Client: The target is cytokinin riboside 5'-monophosphate phosphoribohydrolase: MPKMQIMTDIEAKPFTVAVFCGSKPGKNPEYMKAASDLAHVFHREGWNLVYGGGTTGIMGEVSRTLVSLSGPHSVHGVIPSPLSEKEQENLTATSAESKLYGVHTVVPDMHTRKRMMAQESNAFIALPGGYGTAEELFEIVTWNQLGIHDLPIILLNVDGFWDGIVGWVQKAVEDQFVVGDCGGIIKVANSVEEVPKLIREYKPATGRFNLTWGKE

The starting minibinder is: MDELLNELEALFRRAGMDVDVHAIYEGFDVESEAAIREMRNASGRLRPEDRKEFRRIMSRMMELEAQ

Modelled complex:
């Protein structure tokens, strides 16, 4: 019966949170500490992680730590095929690295990677990172603004790393490029311990576009 | 079934969410992706203790559907 399968899938599927973050550790040791601490929060909350599949820097720290706490099925890495072409046949088998960094899915391109991560996710968190992290963050922010989703978006501002982006959003609101309540689409956490409350209390911003999109 | 759907709506309301569980459940009949997503997102926002209650109510709903 379709209803039985639907309810079974909903009950069995844990709350999943996407993390966008850098492949490098950065200079400030608090960035790597925040990654580890966030993995502990994921474990205590019973959340699964979906992320870009990298094994280095902040990406490696959050994924490896959560696997060590909750097991490899708590982490899903989504890797575009240009990075893993020779490993595509390993999707159904354990690779040498899959037990340390979770279960991996190889996808054909960056669009499919981002779509799969978003479809799987119930919330999004950005840790420190470079241009790729910022691009992923603002794509999800734009999707929220357009009404594609209404999910929580948390900017984990470790030691002020994201202050420049926060300042930019404030300026965009002041200069009316971001209108209505949409300056509040991003919620800022100043510590990992704030993240669960921000996600639970998240309310979609008002004044977003009320558009109808196809499937999802 | 209606009593269980009302219990679930009350659970979400105590958590600060206004969720039309009856409409969502009707959406399951047609495999509505929006209904499935809405239920998954609402349930995931519950605190761990409330997620346990959610699972208990869902189990009773599945038992009724299996009759």
């Amino acid at each position: 019966m379709p209803k039985m399968q639907i309810m079974t899938d909903i009950e069995a599927k844990p709350f999943t949170v996407a993390v966008f973050c850098g492949s490098k550790p950065g200079k400030n040791p608090e960035y790597m500490k925040a990654a580890s601490d966030l993995a502990h929060v994921f474990h205590r909350e019973g959340w699964n992680l979906v992320y870009g599949g990298g094994t280095t820097g902040i990406m490696g720290e959050v994924s490896r730590t959560l696997v060590s706490l909750s097991g490899p099925h708590s982490v899903h890495g989504v890797i575009p095929s240009p990075l893993s072409e020779k490993e595509q046949e390993n999707l159904t088998a354990t690779s040498a690295e899959s037990k340390l960094y979770g279960v991996h899915t190889v996808v054909p391109d960056m669009h499919t990677r981002k779509r799969m991560m978003a479809q799987e996710s119930n919330a999004f968190i950005a840790l420190p990172g470079g241009y790729g992290t910022a691009e992923e963050l603002f794509e999800i922010v734009t999707w929220n603004q357009l009404g594609i989703h209404d999910l929580p978006i948390i900017l984990l501002n470790v030691d002020g790393f994201w202050d420049g982006i926060v300042g930019w959003v404030q300026k965009a609101v002041e200069d009316q490029f971001v209108v209505g309540d949409c300056g509040g689409i991003i919620k800022v956490a100043n510590s990992v311990e704030e993240v669960p409350k921000l996600i639970r209390e998240y309310k979609p911003a008002t004044g977003r576009f009320n558009l109808t999109w196809g499937k999802e | 079934m209606d009593e269980l759907l009302n219990e679930l709506e009350a659970l979400f309301r105590r958590a600060g969410m206004d969720v039309d569980v009856h409409a969502i459940y009707e959406g399951f009949d047609v495999e509505s992706e929006a209904a499935i997503r809405e239920m998954r997102n609402a349930s995931g926002r519950l605190r761990p203790e409330d997620r346990k209650e959610f699972r208990r109510i869902m189990s009773r709903m599945m038992e009724l559907e299996a009759q």

Consultant: All structures and binding effects discussed here are computed predictions, not laboratory measurements.

Client: What do Arg47Gln, Met58Leu and Met61Phe do to the binder?

Consultant: They make it a poorer predicted binder. In the parent sequence, both methionines lie on helix 4 against target Met7, with Met58 also reaching target Ile10, while loop residue Arg47 sits by target Arg200. The mutant has no reliable placement. Branched or aromatic replacements may fit less easily than flexible methionine, but no single swap can be blamed.

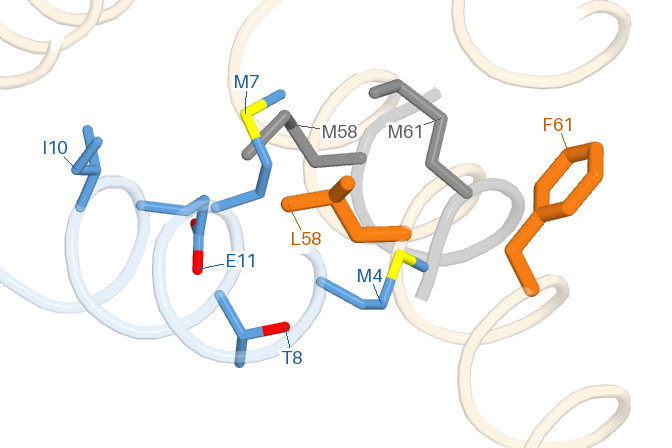
Binder swaps Met58Leu and Met61Phe, with old side chains gray, new ones orange, and target residues including Met7 and Ile10 blue. Dashes in these pictures mark polar contacts in a single prediction; only those that persist from model to model count as bonds in the text.

Client: How about Arg51Glu?

Consultant: This mutant is a poorer predicted binder. Binder Arg51, on helix 4, hydrogen-bonds to the backbone of target Glu45. Glutamate cannot donate that bond and might be repelled by the acidic side chain, though the mutant's position is too uncertain to tell.

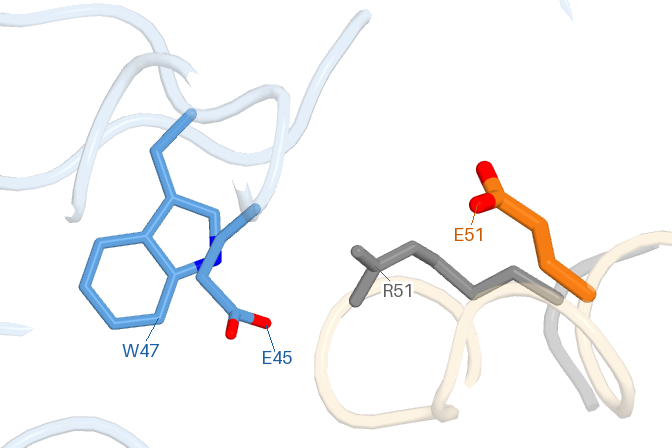
Binder swap Arg51Glu beside target Glu45 and Trp47.

Client: And Asn41Lys?

Consultant: It also gives a poorer predicted binder, so the parent sequence stays. Asn41, on binder helix 3, hydrogen-bonds to target Asn122. A longer, charged lysine may fit badly there, but no dependable complex emerges to show it.

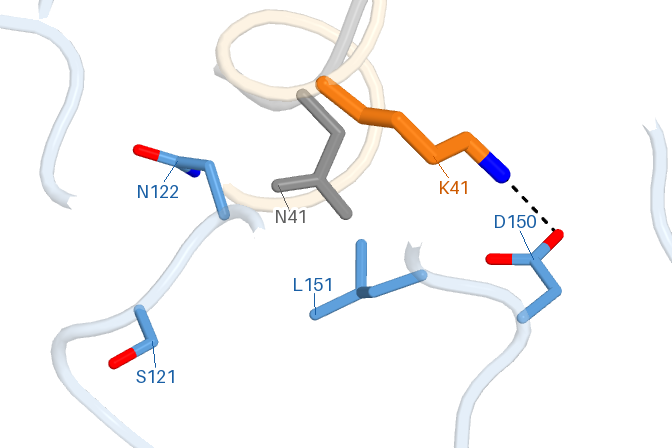
Binder swap Asn41Lys near target Asn122, Asp150 and Leu151.

Client: What happens with Arg45Val, Pro48His and Ser59His?

Consultant: The result is a poorer predicted binder. Originally, binder Arg45 rests on target Pro152, Pro48 grazes target Glu45, and Ser59 hydrogen-bonds to target Glu11. The new contacts are unresolved. Valine may be too short or the histidines too bulky, and these effects cannot be separated.

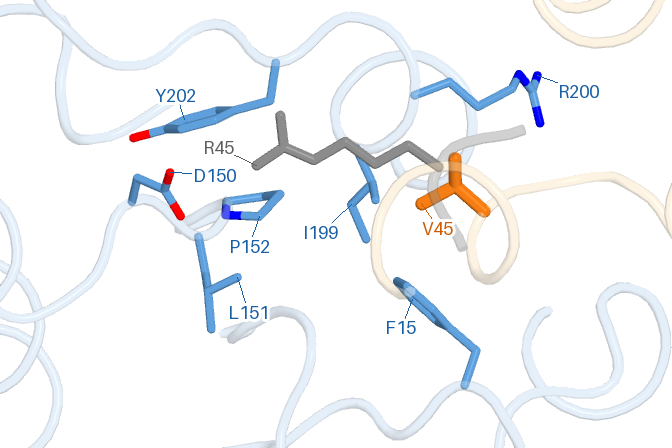
Binder swap Arg45Val with target Phe15, Pro152, Ile199 and Arg200.

Client: What about Tyr25Trp?

Consultant: That is a better predicted binder and becomes the parent sequence. On binder helix 2, tyrosine lies against target Lys3 and Met7. Tryptophan instead meets target Lys3 and Met4, adding a backbone hydrogen bond with Lys3. Its larger ring plausibly covers these long side chains better.

Binder Met39 and Phe54 also gain contact with target Met7. Some contacts disappear, including the bond from binder Asn41 to target Asn122, which therefore seems dispensable.

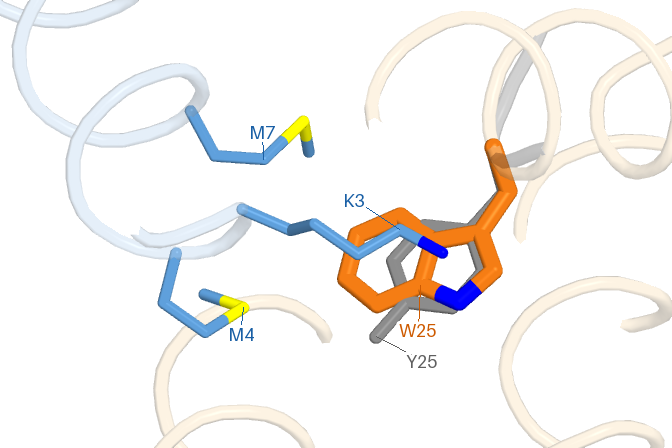
Binder swap Tyr25Trp, with the old binder laid onto the new pose, beside target Lys3, Met4 and Met7.

Client: What does Ala15Ser do?

Consultant: It gives a comparable predicted binder and is not kept. Binder Ala15, on helix 1, makes a backbone hydrogen bond with target Arg200, which serine only brushes. Binder Arg47 escapes the like charge of that arginine, but binder Arg55 loses its salt bridge to target Glu11. Gains and losses may cancel.

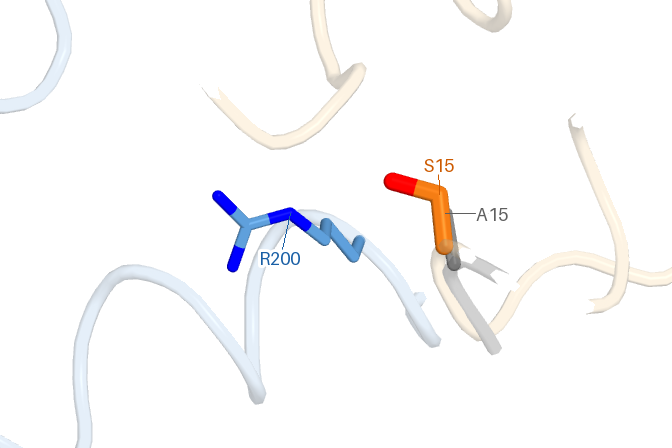
Binder swap Ala15Ser next to target Arg200.

Client: How do Trp25Tyr, Glu31Ala and Met58Trp fare together?

Consultant: This combination is a poorer predicted binder. Binder position 25 loses its hydrogen bond with target Lys3, and loop position 31 loses one to the backbone of target Met1. The new Trp58 bonds to the backbone of target Met7 and reaches target Ile10, apparently without compensating. Undoing the helpful swap at 25 probably contributes.

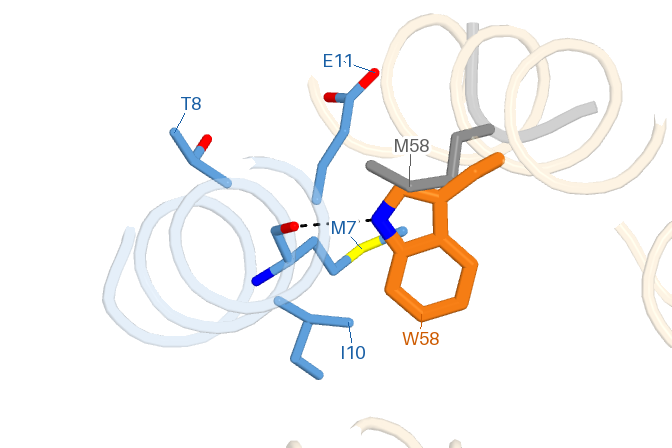
Binder swap Met58Trp among target Met7, Thr8, Ile10 and Glu11.

Client: And Arg40Tyr, Gly44Lys and Arg55Tyr?

Consultant: They produce a far poorer predicted binder. In the parent sequence, Arg40 touches target Ile10 near the like-charged target Lys13, Gly44 skims target Phe15, and Arg55 pairs with target Glu11. Tyrosine cannot keep that salt bridge, and lysine may crowd the space glycine leaves. Both explanations are tentative, since the mutant has no clear docking position.

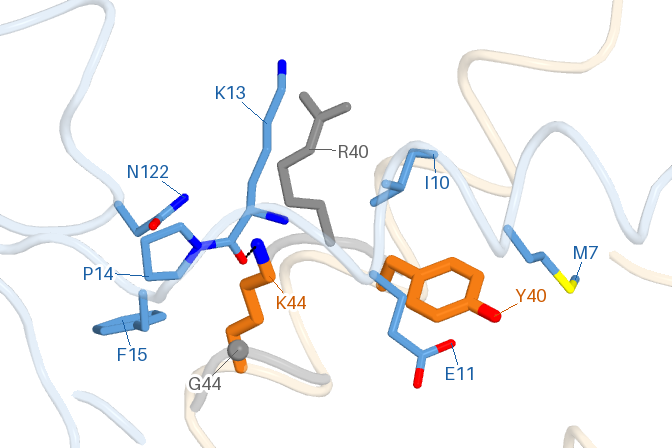
Binder swaps Arg40Tyr and Gly44Lys near target Ile10, Lys13 and Phe15.

Client: What comes of Arg37His, Asn41Met and Arg45His?

Consultant: This too is a far poorer predicted binder. On binder helix 3, Arg37 and Asn41 make only glancing contacts, whereas Arg45 stretches across target Phe15, Pro152, Ile199 and Arg200, with backbone hydrogen bonds involving the latter two. Histidine lacks that reach, making position 45 the likeliest cause, though the swaps come together and the mutant cannot be placed reliably.

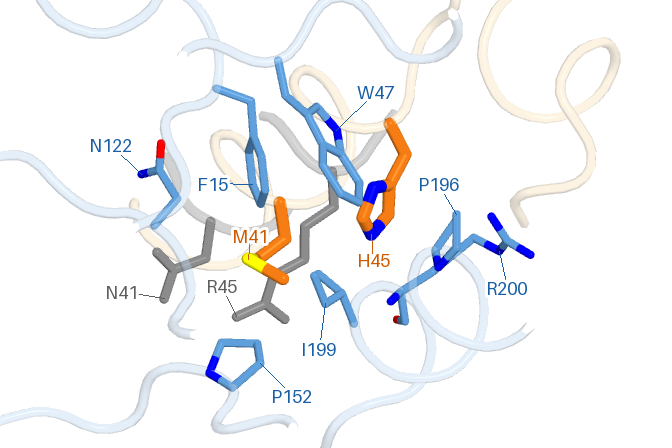
Binder swaps Arg45His and Asn41Met with target Phe15, Pro152, Ile199 and Arg200.

Client: What about Ala15Ser with Phe28Leu and Met39Leu?

Consultant: That mutant is a poorer predicted binder. Binder Phe28 spans target Lys3, Ile6 and Met7, and binder Met39 spans target Met7 and Ile10. Both leucines lose Met7, although other binder residues pick it up. Since Ala15Ser alone is neutral, the leucines probably fill this hydrophobic patch less well.

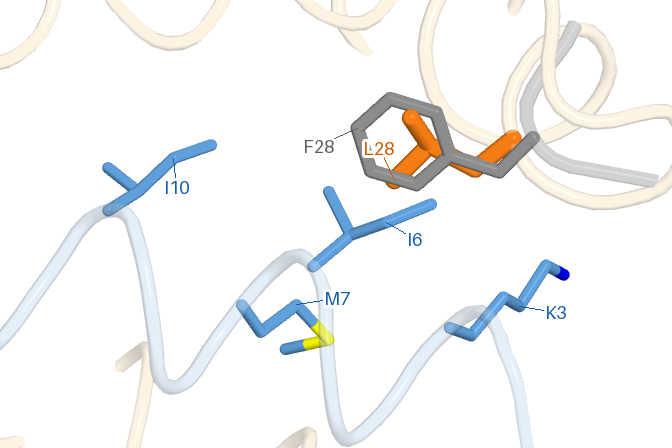
Binder swap Phe28Leu beside target Lys3, Ile6, Met7 and Ile10.

Client: And Ala15Ser with Arg40Gln and Met62Lys?

Consultant: Here we get a better predicted binder, and all three swaps enter the parent sequence. Binder Gln40 still touches target Ile10 and lies against target Lys13 without arginine's repelling charge. Binder position 62 trades contact with target Met4 for target Met7 and a salt bridge to target Glu11. Binder Ser15 again just grazes target Arg200. Improved charge matching is a reasonable explanation, but neither charge swap is tested alone.

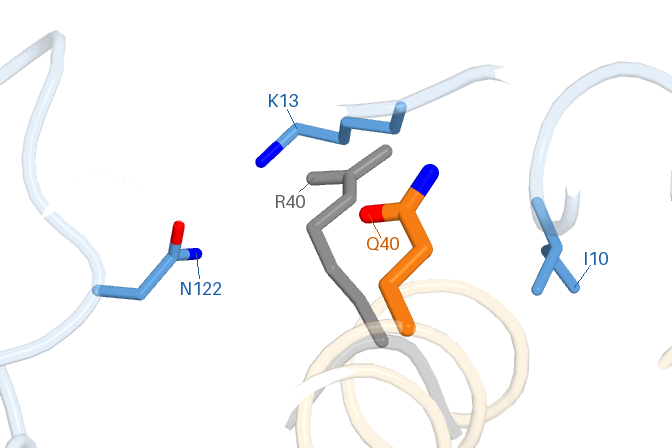
Binder swap Arg40Gln near target Ile10, Lys13 and Asn122.

Client: How does the mutant with Glu31Asn, Met39Gln and Glu65Met do?

Consultant: It is a far poorer predicted binder. In the parent sequence, Glu31 hardly meets the target, Met39 rests on target Ile10, and Glu65 lies along target Lys3 and Met4. With no trustworthy arrangement for the mutant, I can only suggest that it hurts to put a polar amide against isoleucine or to remove an acid near lysine.

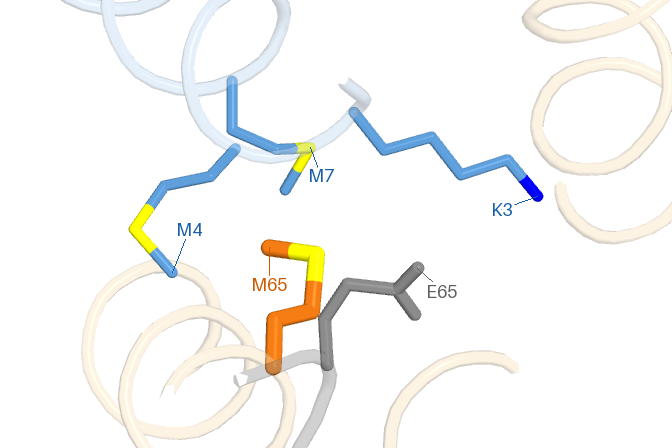
Binder swap Glu65Met with target Lys3, Met4 and Met7.

Client: What is the effect of Ser43Val?

Consultant: The mutant is a better predicted binder and takes over as the parent sequence. Serine, on binder helix 3, scarcely reaches target Ile10, while valine settles against it. Replacing a hydroxyl with nonpolar bulk likely suits that hydrophobic side chain. Nearby contacts shift too: target Met7 gains binder Phe28, Met39 and Phe54, and loses binder Met61 and Lys62.

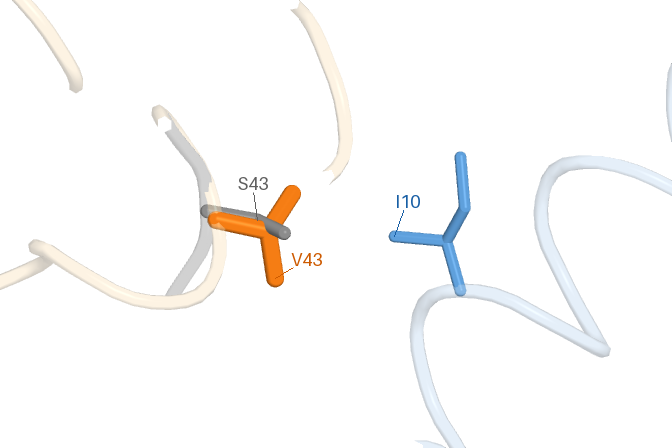
Binder swap Ser43Val next to target Ile10.

Client: And Ile36Leu?

Consultant: As a predicted binder it is about equal, so Ile36 stays. This binder helix 3 side chain switches from target Ile6 to target Ile10, apparently exchanging one hydrophobic contact for a similar one.

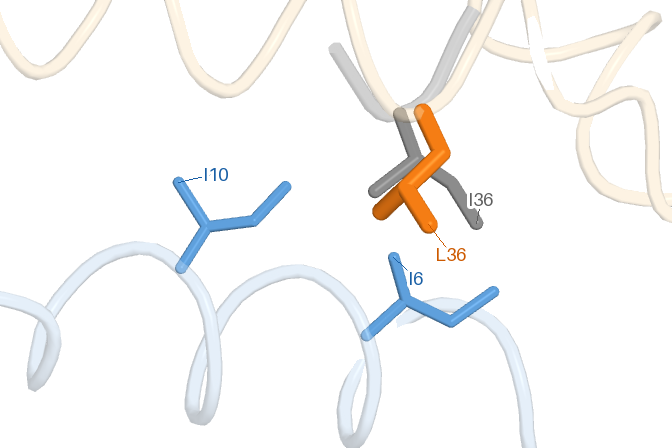
Binder swap Ile36Leu beside target Ile6 and Ile10.

Client: What do Ser15Ala, Met61Leu and Glu65Ile give?

Consultant: They give a far poorer predicted binder, leaving the parent sequence unchanged. Binder position 15 grazes target Arg200 either way. Leu61 loses methionine's hold on target Met4, while Ile65 keeps touching target Met1 and Met4 but lacks the charge.

Elsewhere, binder Phe28, Met39 and Phe54 leave target Met7, and binder Arg47 nears the like charge of target Arg200. These changes may outweigh the new contacts of binder Lys62 with target Met7 and Thr8.

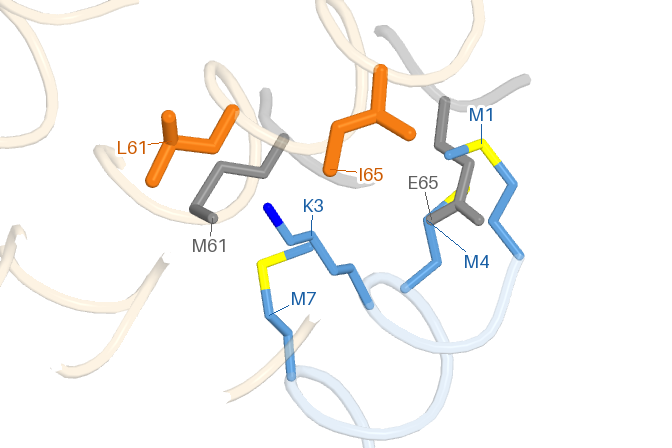
Binder swaps Glu65Ile and Met61Leu with target Met1, Lys3, Met4 and Met7.

Client: Which design is best overall?

Consultant: The one carrying Ala15Ser, Tyr25Trp, Arg40Gln, Ser43Val and Met62Lys. It is a far better predicted binder than the start, with a confidently modelled interface: MDELLNELEALFRRSGMDVDVHAIWEGFDVESEAAIREMQNAVGRLRPEDRKEFRRIMSRMKELEAQ

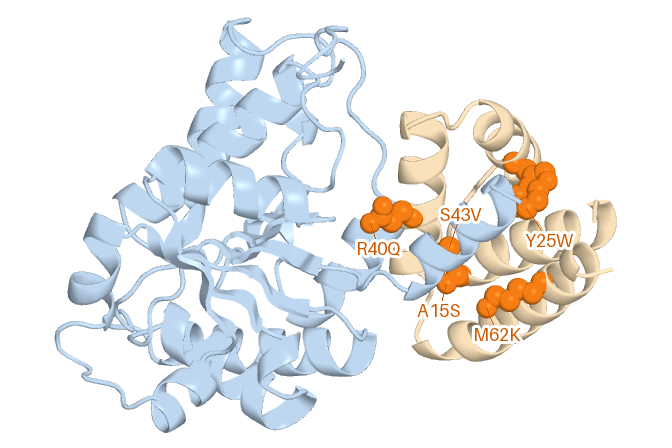
The final complex, with the target pale blue, the binder pale orange, and side chains that differ from the start as orange spheres.

Client: So what does this target want from a binder?

Consultant: The predictions favor hydrophobic cover along the target helix bearing Lys3, Met4, Ile6, Met7 and Ile10. The clearest evidence, from single swaps, supports a large aromatic tryptophan at binder position 25 and a small nonpolar valine at 43. Binder Phe28, Met39, Phe54, Met58 and Met61 extend that surface, and position 36 accepts isoleucine or leucine.

Around it, they favor matched polar groups on the binder: neutral Gln40 near target Lys13, Lys62 opposite target Glu11, and Asp29 opposite target Lys3. Long arginines suit binder position 45, across target Phe15 and Pro152, and position 51, at the backbone of target Glu45.

They disfavor glutamate at binder position 51 and lysine at 41. With less certainty, because those swaps come in groups, they also argue against shortening binder Arg45, enlarging Gly44, making Glu65 nonpolar, or replacing Phe28 and the methionines at 39, 58 and 61.